# Mutating a nanobody against a Halobacillus cystatin-like fold lipoprotein

The target is a cystatin-like fold lipoprotein from an unclassified Halobacillus.

Target sequence, possibly a single domain: MKKWLVLVLLGALALGACSPSYDQEIEEVIEKENKSLQEPGVKKDIETLEREDAQIAVYEDGKYIKIAYMIRSDHEADSLYESSDNGYEINASNDLKKQLNSMEPDYTENMEDS

Starting nanobody, numbered sequentially: QVQLQESGGGLVQAGGSLRLSCAASGRSISTFGMGWFRQAPGKEREFVATVNANGGMTVYADFVKGRFTLSRDNAKNMVYLQMNSLKPEDTAVYYCGASESPGPVDDEDEVDYWGQGTQVTVSS

All structures and binding effects described here are computed rather than measured.

## Thr58His, Asp106Val and Glu110Tyr

In our computational screen, Thr58His, Asp106Val and Glu110Tyr together are predicted to weaken binding. In CDR2, His58 keeps the backbone hydrogen bond to target Asp78 and adds a hydrogen bond to target Lys97. In CDR3, Val106 gives up a salt bridge to target Arg72 and a hydrogen bond to His75, while Tyr110 trades a salt bridge to target Lys43 for packing against Gly41. Losing both acids plausibly outweighs the gains, and the starting design remains the incumbent.

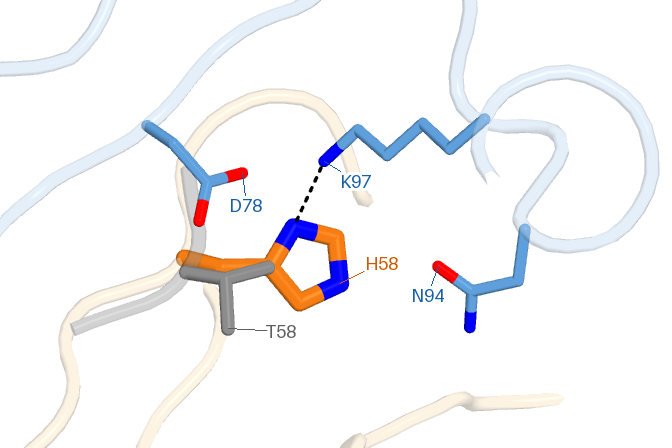
Thr58His near target Asp78, Asn94 and Lys97, with the old side chain gray, the new one orange and target residues blue. The close-ups each come from a single predicted structure, whose polar contacts are dashed; the text counts only contacts that most of the models share.

## Pro104Ile

The Pro104Ile mutant's predicted grip on the target is tighter than before. Proline at this CDR3 position rests on target Val42, whereas isoleucine reaches both Val42 and Ile71, probably covering this hydrophobic patch more fully. Elsewhere, binder Asn52, Met57 and Thr69 gain contacts with target Glu39, Leu37 and Asn94, respectively. This mutant becomes the incumbent.

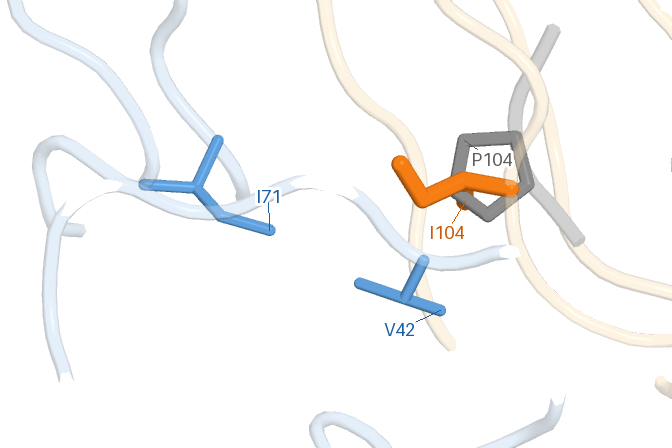
Pro104Ile beside target Val42 and Ile71.

## Gly103Tyr

In this binder, Gly103Tyr is expected to reduce binding sharply. The CDR3 glycine's backbone hydrogen bond to target Pro40 gives way to simple packing, and the contacts just gained by binder Asn52, Met57 and Thr69 disappear. A side chain here may disturb how the two loops meet. The incumbent stands.

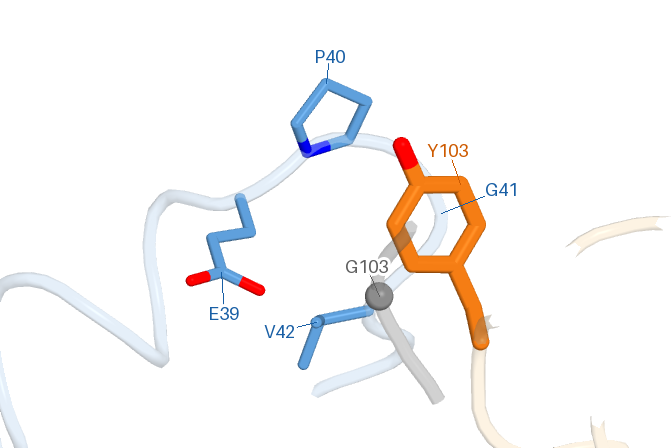
Gly103Tyr against the target loop from Glu39 to Val42.

## Thr58Ile, Ile104Arg and Asp107Arg

Thr58Ile, Ile104Arg and Asp107Arg are jointly predicted to weaken binding greatly, and the mutant is discarded. The complex cannot be modelled with confidence. Arg104 brings charge to a position that faced target Val42 and Ile71, and Arg107 reverses an acid paired with target Lys43. Either could be costly, but neither is separated from the change at Thr58, whose backbone bonded to target Asp78.

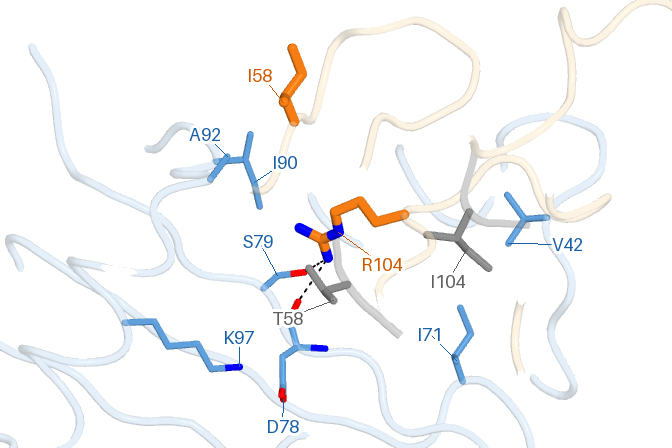
Ile104Arg and Thr58Ile, with target residues including Val42, Ile71 and Asp78.

## Gly56Asn

The Gly56Asn mutant's computed grip is far looser than the incumbent's. The backbone of this CDR2 glycine hydrogen-bonds to target Ser79, but with asparagine no reliable binding arrangement emerges. The contacts do not explain why, and the mutation is dropped.

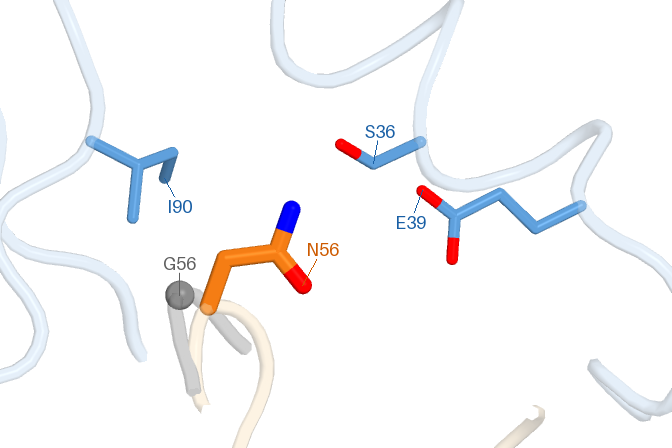
Gly56Asn near target Ser36, Glu39 and Ile90.

## Met57Ile

In this binder, Met57Ile boosts predicted binding. The CDR2 side chain still lies against Ser36 and Leu37 of a target helix, but exchanges target Ala77 for Val42. A more rigid, branched residue may suit this nonpolar surface better. Binder Ile104 gains a backbone hydrogen bond to target Gly41, and framework Tyr60 and Thr69 add packing, although hydrogen bonds to target Glu39, Ser79 and Asn94 are lost. The incumbent now carries Ile57 and Ile104.

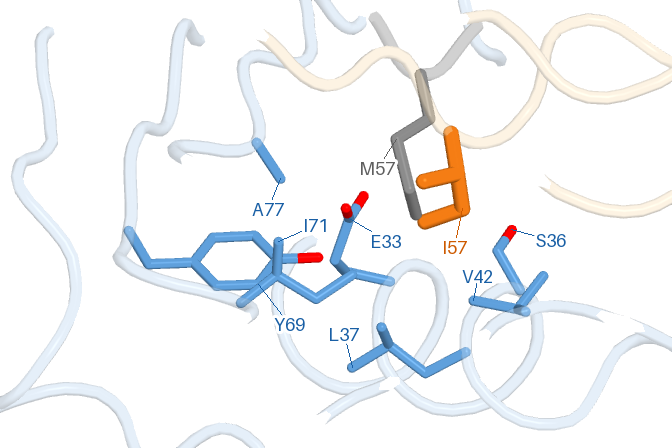
Met57Ile among target residues including Ser36, Leu37, Val42 and Ala77.

## Gly103Tyr with Ile57 in place

Our screen predicts that Gly103Tyr weakens binding severely in this background too, so it is set aside. The glycine now only grazes target Pro40, Gly41 and Val42, yet tyrosine leaves the complex without a dependable model. Glycine may matter more for its size or flexibility than for its contacts.

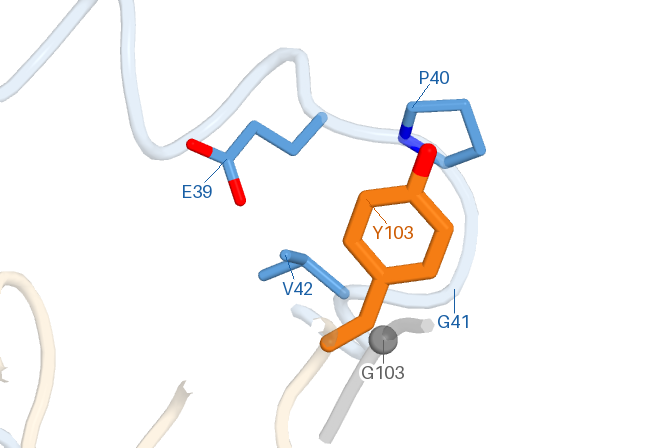
Gly103Tyr alongside target Glu39, Pro40, Gly41 and Val42.

## Ser28Thr, Ile57Ser and Asp106Asn

With Ser28Thr, Ile57Ser and Asp106Asn, the modelled grip is much looser than before, and the incumbent is kept. The mutant's placement is uncertain. Ser28 in CDR1 had no lasting target contact, so suspicion falls on the other two mutations: one removes hydrophobic bulk beside target Leu37 and Val42, and the other neutralizes an acid bridging target Lys43 and Arg72.

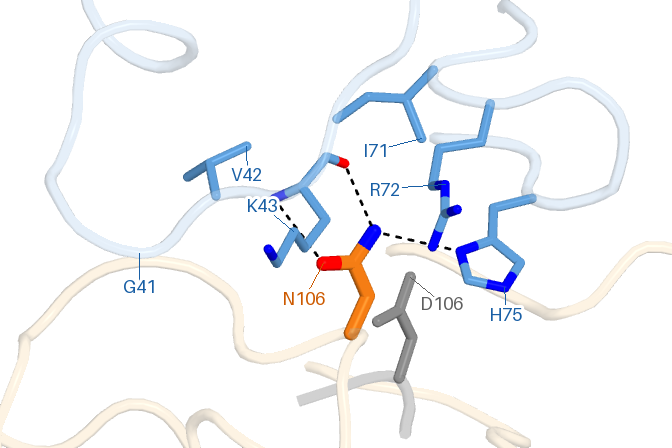
Asp106Asn, with target residues including Lys43, Arg72 and His75.

## Gly103Asn

Gly103Asn is expected to reduce binding heavily and is not retained. The glycine's light contact with target Pro40 to Val42 again gives way to an unresolved interface. Since a small amide fares poorly as well as an aromatic ring, this turn of CDR3 may tolerate little besides glycine.

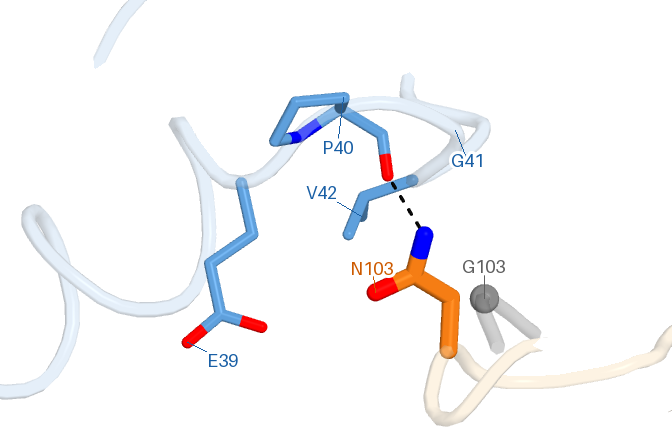
Gly103Asn next to target residues Glu39 through Val42.

## Gly56Glu, Ile57Thr and Ile104Val

In the screen, Gly56Glu, Ile57Thr and Ile104Val together are predicted to weaken binding markedly, leaving the incumbent unchanged. No trustworthy complex results. Gly56 had only brushed the target, whereas both isoleucines packed against target Val42. Shortening them together may strip cover from that residue, though no single mutation can be blamed.

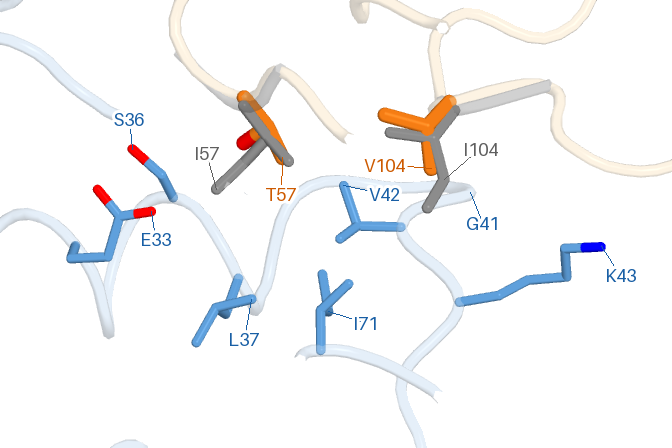
Ile104Val and Ile57Thr laid onto the earlier design's pose, near target Leu37, Val42 and Ile71.

## Val59Tyr

The Val59Tyr mutant's predicted hold is far looser than before, and it is rejected. This CDR2 valine nestles against target Ile71, His75 and Ala77, while the tyrosine mutant has no well-defined position on the target. The ring is probably too large for this strand surface, and could disrupt the neighbouring backbone bonds from binder Thr58 and Tyr60.

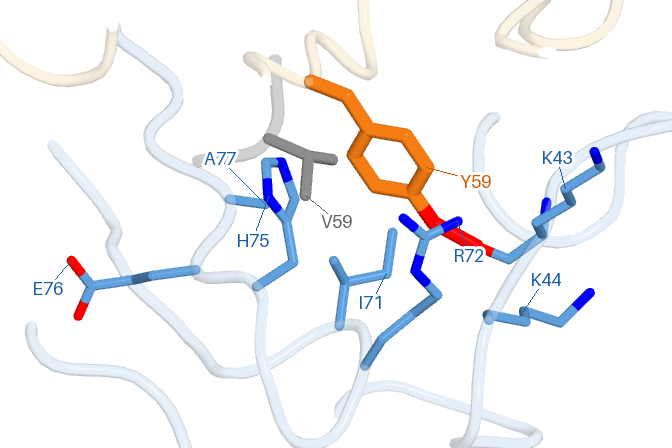
Val59Tyr, with target residues including Ile71, His75 and Ala77.

## Asn54Asp

In this binder, Asn54Asp reduces computed binding substantially. The CDR2 asparagine scarcely meets target Glu39, but aspartate puts a negative charge close to that carboxylate. Because the two side chains are nearly the same shape, repulsion is the likely cause. The incumbent keeps Asn54.

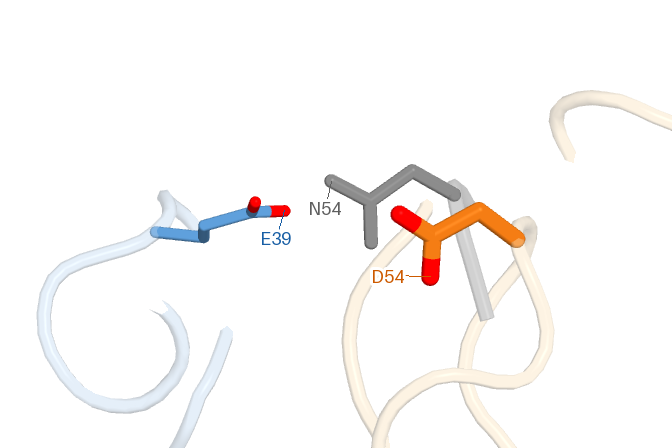
Asn54Asp beside target Glu39.

## Val59His, Pro102Val and Asp106Asn

Val59His, Pro102Val and Asp106Asn in combination are predicted to weaken binding greatly, and none is adopted. The new contacts cannot be assigned reliably. Pro102 in CDR3 only skimmed target Pro40, so likelier causes are a polar ring replacing the valine against target Ile71 and the missing charge beside target Lys43 and Arg72.

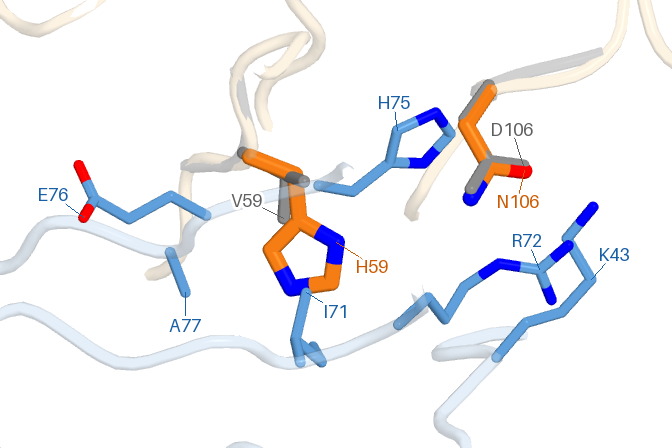
Val59His and Asp106Asn laid onto the earlier design's pose, near target Lys43, Ile71, Arg72 and His75.

## Gly56Glu, Ser101Asn and Val105Ile

With Gly56Glu, Ser101Asn and Val105Ile, the predicted grip is tighter than before. Where glycine made only glancing contact, Glu56 packs against target Ser36 and hydrogen-bonds to it, despite the nearby like charge of target Glu39. In CDR3, Asn101 grazes target Gly41 as serine did, position 105 still has no steady contact, and Pro102 settles onto target Pro40.

Glu56 offers the most visible gain, but the other two mutations could help by shaping CDR3, so credit cannot be divided. Position 56 can evidently accept a side chain, at least in this background. All three mutations enter the incumbent.

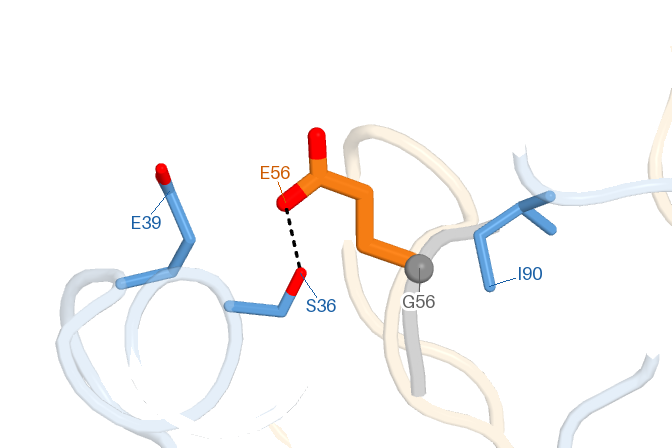
Gly56Glu near target Ser36, Glu39 and Ile90.

## Ile57Ser

On its own, Ile57Ser is expected to reduce binding steeply and is discarded. Isoleucine spans target Ser36, Leu37 and Val42, whereas the serine mutant cannot be placed convincingly. Serine is probably too small and polar to cover this surface, in keeping with the earlier mutants carrying serine or threonine here.

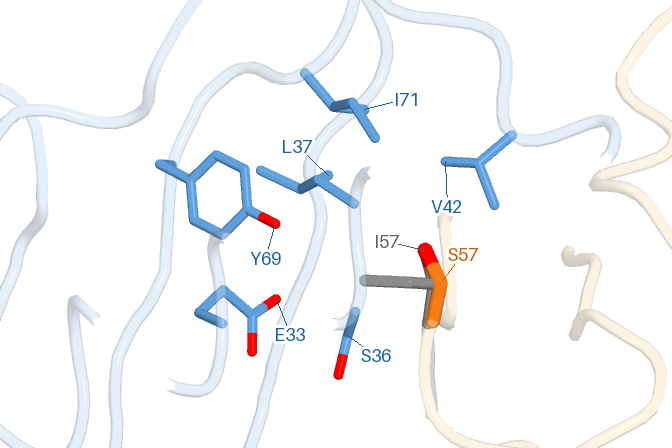
Ile57Ser laid onto the earlier design's pose, with target residues including Ser36, Leu37 and Val42.

## Asp106Asn

Our screen predicts that Asp106Asn alone weakens binding severely, so the incumbent stays. Aspartate forms salt bridges with target Lys43 and Arg72, and both hydrogen-bonds to and packs against His75. Asparagine preserves the shape but yields no credible complex, which suggests that the charge itself is essential.

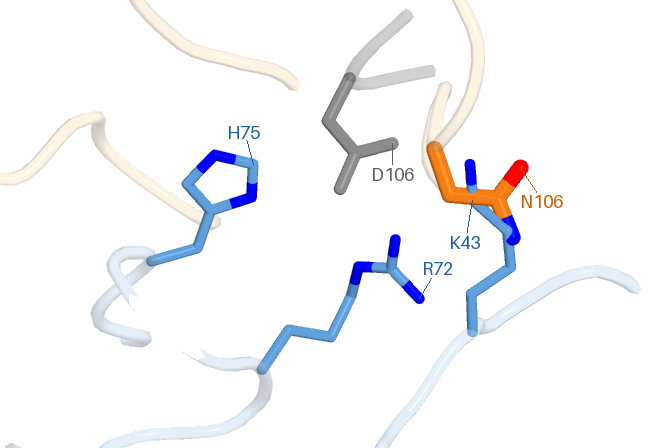
Asp106Asn laid onto the earlier design's pose, beside target Lys43, Arg72 and His75.

## Asn52Trp, Val59His and Glu110Asp

The Asn52Trp, Val59His and Glu110Asp mutant's modelled grip is far looser than the incumbent's, and it is not kept. Its interface is indeterminate. Tryptophan adds bulk where CDR2 lightly met target Glu39 and Val42, histidine replaces the valine against target Ile71, and aspartate shortens the acid reaching target Lys43. Any of these could contribute.

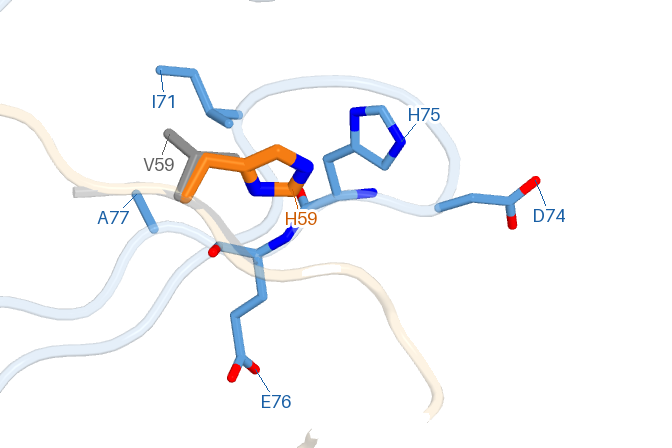
Val59His laid onto the earlier design's pose, near target Ile71, His75 and Ala77.

## The resulting design

The best design carries Gly56Glu, Met57Ile, Ser101Asn, Pro104Ile and Val105Ile. It is predicted to bind far better than the starting nanobody, and its interface is modelled with confidence.

Final sequence: QVQLQESGGGLVQAGGSLRLSCAASGRSISTFGMGWFRQAPGKEREFVATVNANGEITVYADFVKGRFTLSRDNAKNMVYLQMNSLKPEDTAVYYCGASENPGIIDDEDEVDYWGQGTQVTVSS

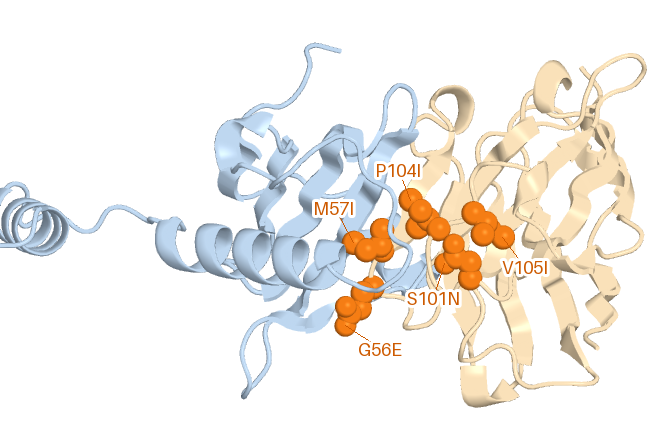
The whole final complex, with the target pale blue, the binder pale orange and side chains that differ from the start as orange spheres.

## What the target wants from a binder

The predictions favor branched hydrophobic residues at the centre of the interface: isoleucine at binder position 57 against target Leu37 and Val42, isoleucine at 104 against target Val42 and Lys43, and a compact valine at 59 against target Ile71, His75 and Ala77. The backbones of binder Thr58, Tyr60 and Asp62 pair with target Asp78, Glu76 and Asp74.

Around this core, they favor an acid at 106 for target Lys43 and Arg72. Glu110, which also pairs with target Lys43, and Glu56, which bonds to target Ser36, belong to the best design, though neither is tested alone.

The predictions argue against neutralizing position 106, placing small polar residues at 57 or rings at 59, replacing Gly103, and introducing asparagine at 56 or aspartate at 54, the latter beside target Glu39.